# Mutating a minibinder against a DUF5615 protein

The target was a DUF5615 domain-containing protein from the cyanobacterial order Nostocales.

Target sequence: MARLLADEQFPRHAVELLRTFGHDVLTIQEAGKAGISDDMVLDFATLENRAVLTINRRDFFKLHKIKPDHAGIIACKDDLVWNRLATNINTVIFPESTLTGKVFRVNRFSSTTA

The binder was a helical miniprotein of 81 residues.

Starting sequence: NDDDESPEFEEIEVLYSQYLPQMINAKSTKEVRKLFKEILKKIDAGYKKAGKEDKEEYELLAMELNYVFAAIYEKTKKAEQ

A model of the two together, with the target as the first chain:
């Protein structure tokens, strides 16, 4: 179970699926902070002890270099197959005891193998 | 979004995403280490050929691989016992 903050562009269906997996997901829209910059998203997420969920990978990779003391960044490739996106996020973070200060890449091609 | 990455880096990123579930599903720490070494070798080879912009992407991917490997290795070690 992870504490996550979905940025404004992150797919809502994937948020709902992550919640069914038992994750505590807050969206920027639910927090009343729609329209804030990526820098402000990361700062807010850090204050809330939430890893950022984003499809805007490049801007958050740059922010990690400037502000490495965050609660985690989960940088996803845009994936219209929302079940795959949510499953892949869960797969990547499942082994981790903490997401603090870490950056994870979630790709379209990840899948379960037998 | 991230779709403007070089084709060379995208190829390595695809390989990483194929190795990751295999490492997670491995039944022994020996297999986890084997898979880790295989993908790390490919990342290192790509890094050596990469232009300056892509080198940072390879470095970030290698850093991710290291903490993902550490977490998977410890989890698999516990499961072996």
């Amino acid at each position: 179970m992870a504490r996550l903050l979905a940025d404004e562009q992150f797919p809502r269906h994937a948020v709902e699926l992550l919640r069914t997996f038992g994750h505590d997901v807050l969206t920027i829209q639910e927090a009343g902070k729609a329209g804030i910059s990526d820098d402000m998203v990361l700062d807010f997420a850090t204050l809330e002890n939430r890893a950022v969920l984003t499809i805007n990978r490049r801007d958050f990779f740059k922010l990690h270099k400037i502000k490495p003391d965050h609660a985690g960044i989960i940088a996803c490739k845009d994936d219209l197959v929302w079940n795959r996106l949510a499953t892949n996020i869960n797969t990547v973070i499942f082994p981790e005891s903490t997401l603090t200060g870490k950056v994870f890449r979630v790709n379209r091609f990840s899948s379960t193998t037998a | 979004n991230d779709d403007d990455e070089s084709p060379e880096f995208e190829e390595i990123e695809v390989l990483y995403s194929q190795y990751l579930p295999q490492m997670i599903n491995a039944k022994s720490t020996k297999e986890v280490r084997k898979l880790f070494k295989e993908i790390l070798k490919k990342i290192d080879a790509g890094y050596k050929k990469a232009g300056k912009e892509d080198k940072e992407e390879y470095e970030l991917l290698a850093m991710e691989l290291n903490y993902v490997f550490a977490a998977i290795y410890e989890k698999t070690k516990k499961a072996e016992q």

The site centered on a target strand running from K102 to R105. On one side lay a largely nonpolar target patch of T91, V92, F94 and P95. On the other, target F61 sat among the basic R57, R58 and K65. The binder faced this surface with helices 1 and 3.

All structures and binding outcomes described here were predicted by computer, and none was measured in an experiment. Each mutant was compared with the baseline, the best design up to that point. Residues belong to the binder unless marked as the target's.

## E64Y

E64, in helix 3, lay against target F104 and R105 and hydrogen-bonded to the latter's backbone. Replacing it with tyrosine was predicted to weaken binding greatly, so the starting design remained the baseline. The mutant could not be placed reliably on the target. A bulky ring probably could not reproduce the carboxylate's close approach to the strand.

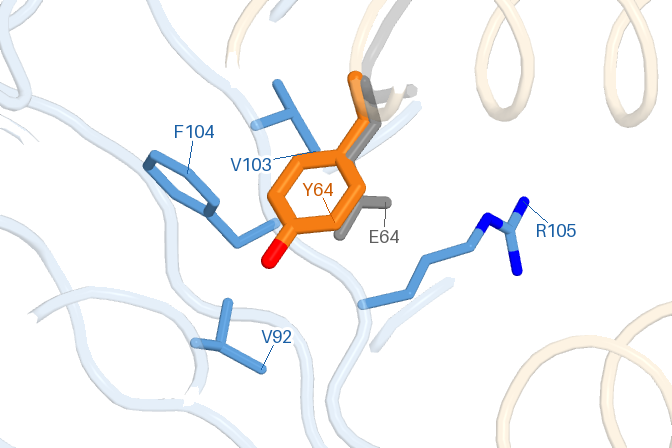
E64Y laid onto the earlier pose, with the old side chain in gray, the new one in orange and target V92, V103, F104 and R105 in blue. Throughout, dashed lines are the polar contacts of just the one model drawn; the description keeps to bonds found in a majority of the models.

## E5W+P21L

E5, in the N-terminal loop, formed a salt bridge with target R105, while P21 in helix 1 grazed target S111. With both mutations, predicted binding was stronger, and the pair entered the baseline.

W5 rested on target R57 and F61, and L21 on target F109. Among other shifts, E57 gained a salt bridge to target K65. Tryptophan suits a surface of arginine and aromatic side chains, and leucine fits a helix better than proline does. Either could have helped, since neither was tested alone.

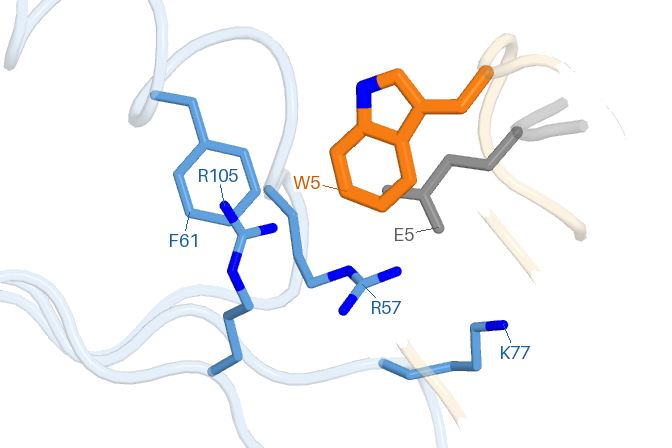
E5W with target R57, F61, K77 and R105.

## Y73K

Y73, in helix 3, had no lasting contact with the target. Changing it to lysine left predicted binding about the same, and the mutation was not kept. The lysine found no steady partner either, which probably explains why such a different side chain was tolerated.

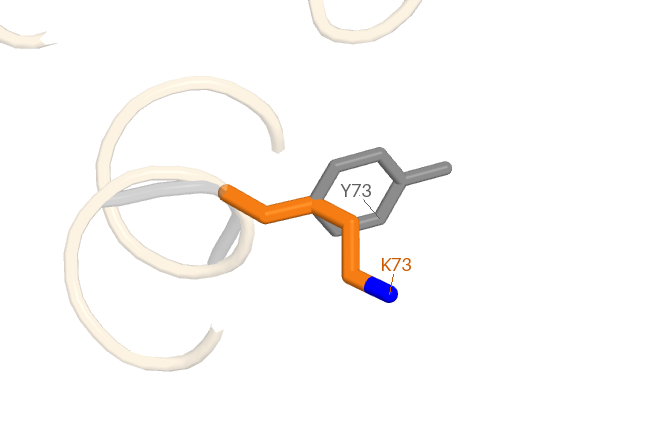
Y73K, with no target residue near enough to be drawn.

## E64S

In the current baseline, E64 touched target V103, F104 and R105, holding the last through both a backbone hydrogen bond and a salt bridge. The serine mutant was far inferior by the score and was discarded.

S64 made only a hydrogen bond to the backbone of target V103, and Y67 came off target F104. Short and uncharged, serine apparently could not replace glutamate's hold on the arginine.

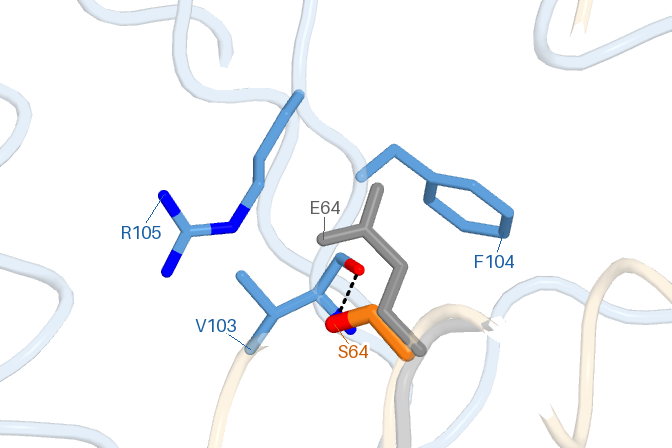
E64S beside target V103, F104 and R105.

## E64R

The same glutamate, paired with target R105, was next changed to arginine. Predicted binding was much weaker, and E64 stayed.

R64 lay on target F104 and hydrogen-bonded to the backbone of target V103. The binder shifted, picking up some contacts but losing the salt bridge from E13 to target R57. Placing a positive charge near target R105 may have forced this rearrangement.

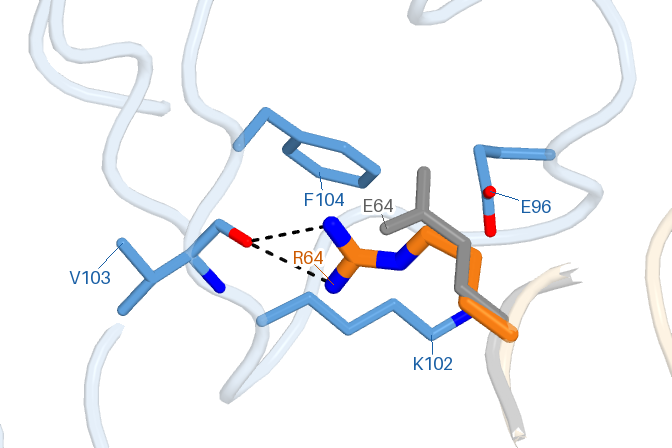
E64R near target E96, K102, V103 and F104, with the old binder laid onto the new pose.

## V14A+L60A

V14 in helix 1 only brushed target N107, whereas L60 in helix 3 sat against target F61. Trimming both to alanine was predicted to weaken binding, so neither mutation was retained.

A14 still brushed the same asparagine, but A60 no longer reached target F61. Losing that hydrophobic contact was the likelier cause, although the paired test could not separate the two effects.

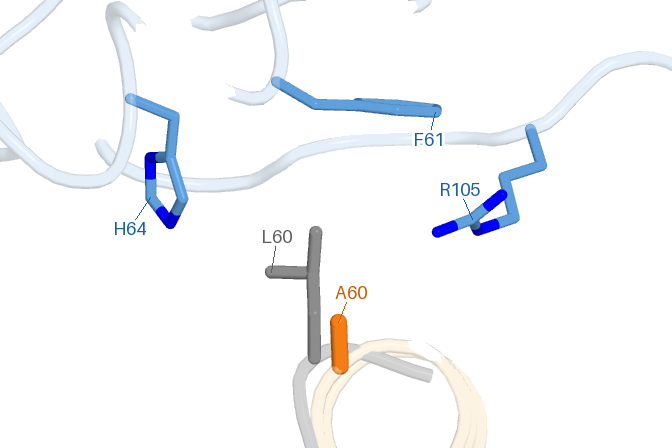
L60A with target F61, H64 and R105.

## I24V

I24, in helix 1, leaned on target T91. Valine, one carbon smaller, made little difference to the score, and the baseline kept isoleucine. V24 still met target T91, suggesting that this contact did not need the extra carbon.

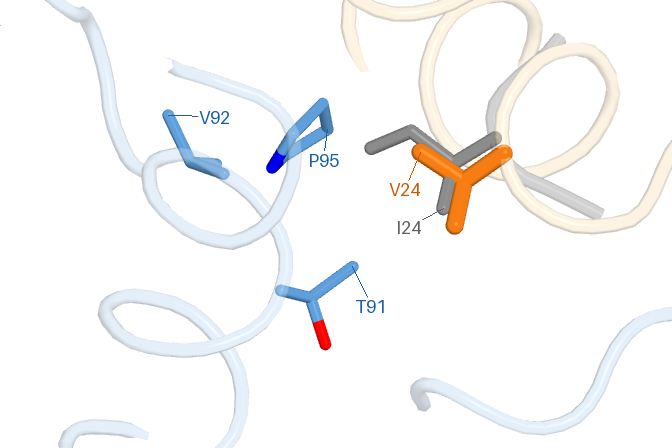
I24V near target T91, V92 and P95.

## I72K

I72, in helix 3, covered target P95. The mutant with lysine here was inferior by the score and was set aside. K72 made no persistent contact with the target. A proline ring offers a small nonpolar surface, which probably suited a compact hydrocarbon better than a flexible, charged chain that favors water.

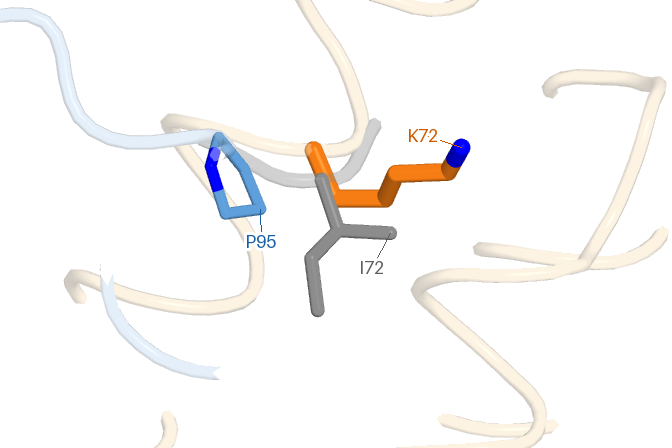
I72K beside target P95.

## F9E

F9, in helix 1, made only glancing contact with target R105 in this baseline. Glutamate in its place was predicted to weaken binding sharply, and F9 was retained.

E9 formed no steady contact despite the nearby arginine. In addition, W5 lost target F61 and E57 lost its salt bridge to target K65. The phenylalanine may have helped position its neighbors, a role that its own sparse contacts would not reveal.

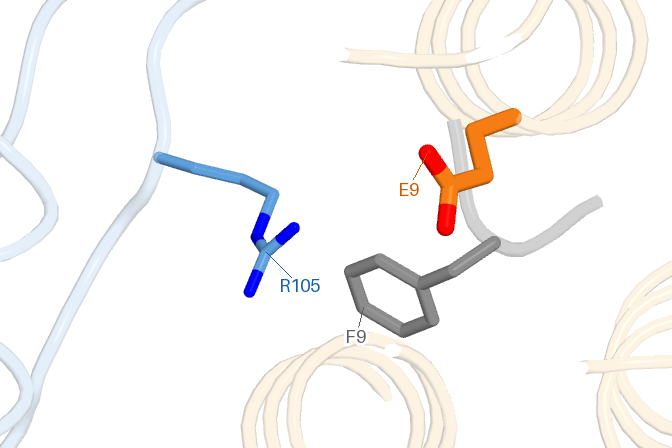
F9E beside target R105.

## E64V

Valine next replaced E64, the glutamate bonded to both the backbone and the side chain of target R105. This mutant was greatly inferior by the score and was dropped. V64 touched only target V103. Nonpolar contact alone seemed a poor substitute for the hydrogen bond and charge pairing.

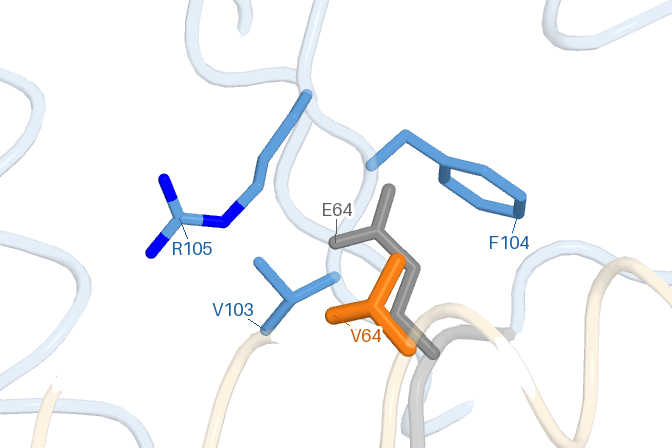
E64V with target V103, F104 and R105.

## I24M

I24, the neighbor of target T91, was changed to the longer methionine. Predicted binding was weaker, leaving the baseline unchanged.

M24 reached both target T91 and P95, so its contacts did not explain the result. Since valine was tolerated, the position may prefer a compact, branched side chain to a flexible one that costs more to hold still.

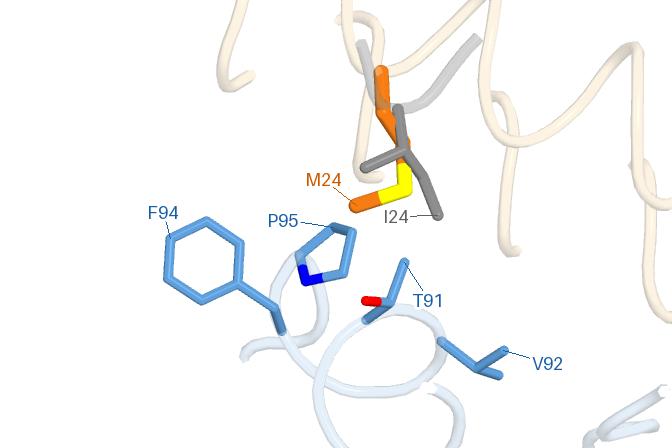
I24M among target T91, V92, F94 and P95.

## Y67W

Y67, in helix 3, lay across target K102, V103 and F104 and hydrogen-bonded to the backbone of target V103. Tryptophan was inferior by the score and was not adopted.

W67 preserved all of these interactions, leaving no obvious cause. Its larger ring may have made them with less favorable geometry.

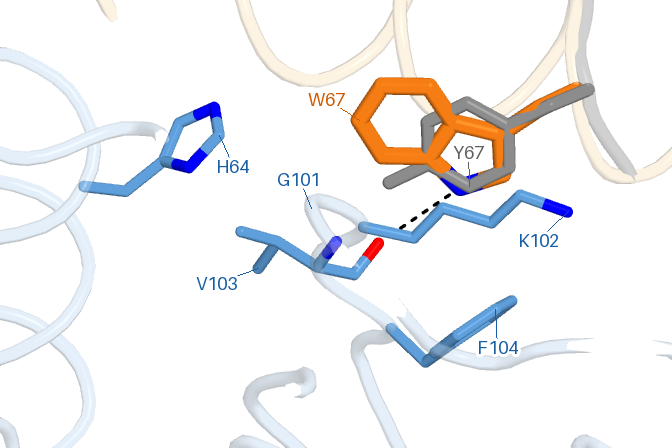
Y67W with target H64, G101, K102, V103 and F104.

## L60F

L60, which rested on target F61, was now mutated alone to phenylalanine. The change was predicted to weaken binding, and leucine stayed.

F60 lay against target H64 and K65 instead of pairing with the target's aromatic ring. Both this mutant and the earlier alanine pair lost the contact between position 60 and target F61, suggesting that leucine's size and shape suited that spot.

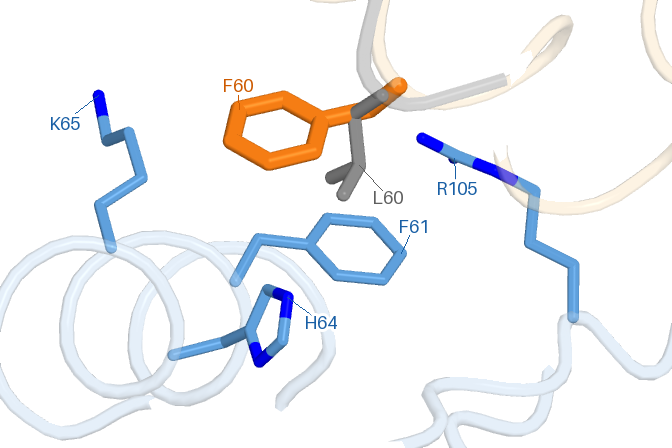
L60F among target F61, H64, K65 and R105.

## E57Q

E57, in helix 3, formed a salt bridge with target K65. Glutamine, similar in shape but neutral, was predicted to strengthen binding, and the baseline became E5W+P21L+E57Q.

Q57 hydrogen-bonded to target R105, and F9 settled against that arginine, although S17 and L21 lost contacts with target N107 and F109, respectively. With E53 and E56 close by, removing a charge may have eased repulsion within the binder while preserving a polar contact.

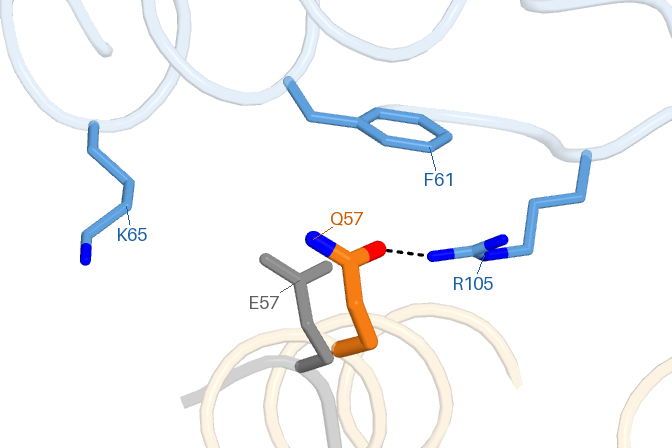
E57Q with target F61, K65 and R105.

## Y67V+I72L

Two helix 3 residues changed together: Y67, which spanned target K102 to F104, and I72, which covered target P95. Predicted binding was far weaker, and both mutations were discarded.

L72 kept the proline contact. V67 still touched target K102 and F104 but lost target V103, including the backbone hydrogen bond. That made the loss of tyrosine the more plausible cause, though a contribution from I72L could not be excluded.

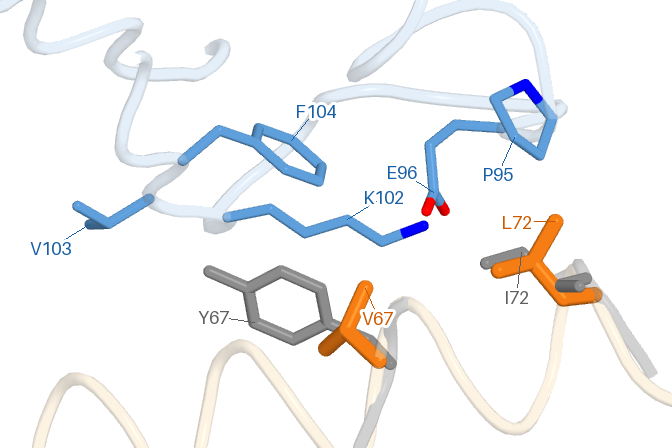
Y67V+I72L with target P95, E96, K102, V103 and F104.

## E64K

In this baseline, E64 lay on target F104 and R105 and kept its hydrogen bond to the arginine's backbone. Lysine was far inferior by the score and was not kept.

No dependable binding arrangement emerged. Charge reversal may have contributed, but neutral replacements had also fared very poorly. The shared problem was probably the loss of a carboxylate placed to engage target R105.

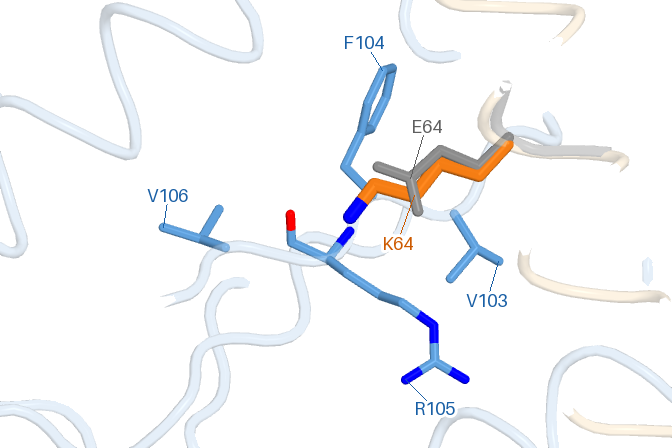
E64K laid onto the earlier pose, beside target V103, F104, R105 and V106.

## L20Q

L20, in helix 1, by now only skimmed target V92. The glutamine mutant was superior by the score, and L20Q joined the baseline.

Q20 lightly touched target V92 and R105, and E64 regained its salt bridge with that arginine. The benefit may have been indirect, with a polar amide making a better neighbor for the charged pair than leucine had been.

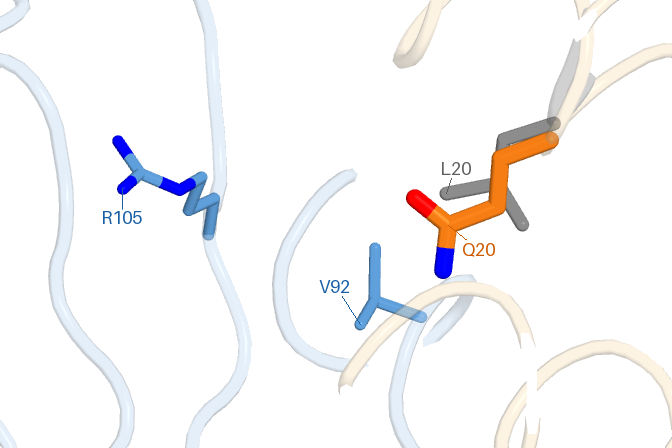
L20Q near target V92 and R105.

## D2P+K75R

D2, in the N-terminal loop, had no regular target partner, while K75 in helix 3 lay along target F94 and P95. The double mutation left predicted binding essentially unchanged and was not carried forward.

P2 just grazed target R58, and R75 kept the lysine's contacts. Both basic side chains have a hydrocarbon stem, which could serve similarly against these rings.

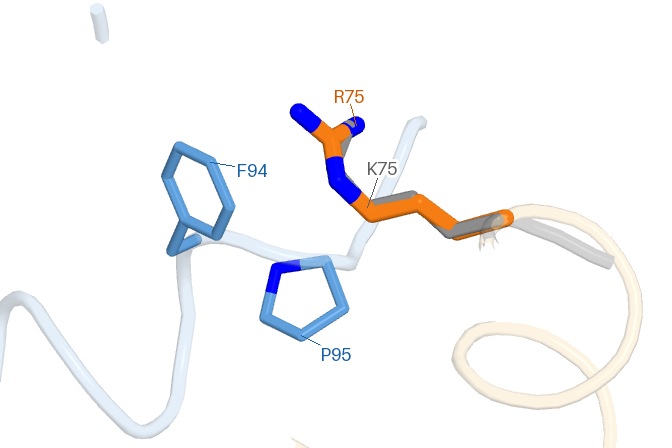
K75R beside target F94 and P95.

## The resulting design: E5W+L20Q+P21L+E57Q

The best design overall carried these four mutations. Its predicted binding was much stronger than that of the starting design, and its interface was modelled with confidence.

Final sequence: NDDDWSPEFEEIEVLYSQYQLQMINAKSTKEVRKLFKEILKKIDAGYKKAGKEDKEQYELLAMELNYVFAAIYEKTKKAEQ

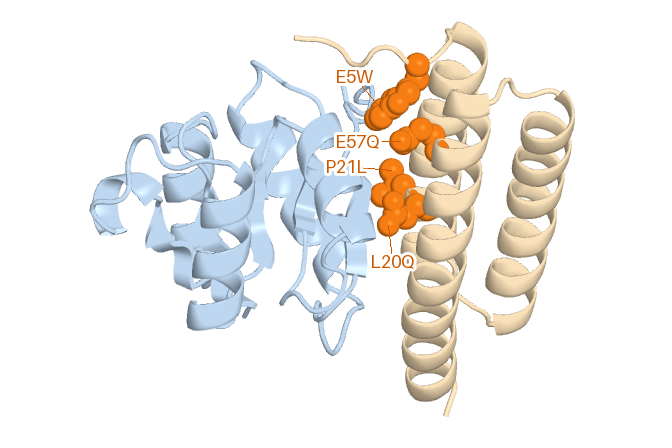
The final complex, with the target in pale blue, the binder in pale orange and the side chains of E5W, L20Q, P21L and E57Q as orange spheres.

## What this target wants from a binder

Above all, the predictions favored precise polar contacts with the target strand. Position 64 called for glutamate, which engaged the backbone and charge of target R105. Tyrosine, serine, arginine, valine and lysine there all gave much weaker predicted binding. Position 67 did best with tyrosine, lying along the strand and bonding to the backbone of target V103.

Around target R105, the predictions favored phenylalanine at 9 and neutral glutamines at 20 and 57. Acidic residues at 3, 13, 53 and 56 formed salt bridges with the target's basic side chains in the final model, but were never varied.

On the flanks, the favored side chains were nonpolar and closely fitted: leucine at 60 for target F61, isoleucine at 72 for target P95, and isoleucine or valine at 24 for target T91. Tryptophan at 5, lying on target R57 and F61, was favored jointly with leucine at 21.

The predictions argued against enlarging residues 24, 60 or 67, and against putting a charge on target P95. They also gave no support to treating a basic site as a call for acid everywhere, since glutamate was the poorer choice at both 9 and 57.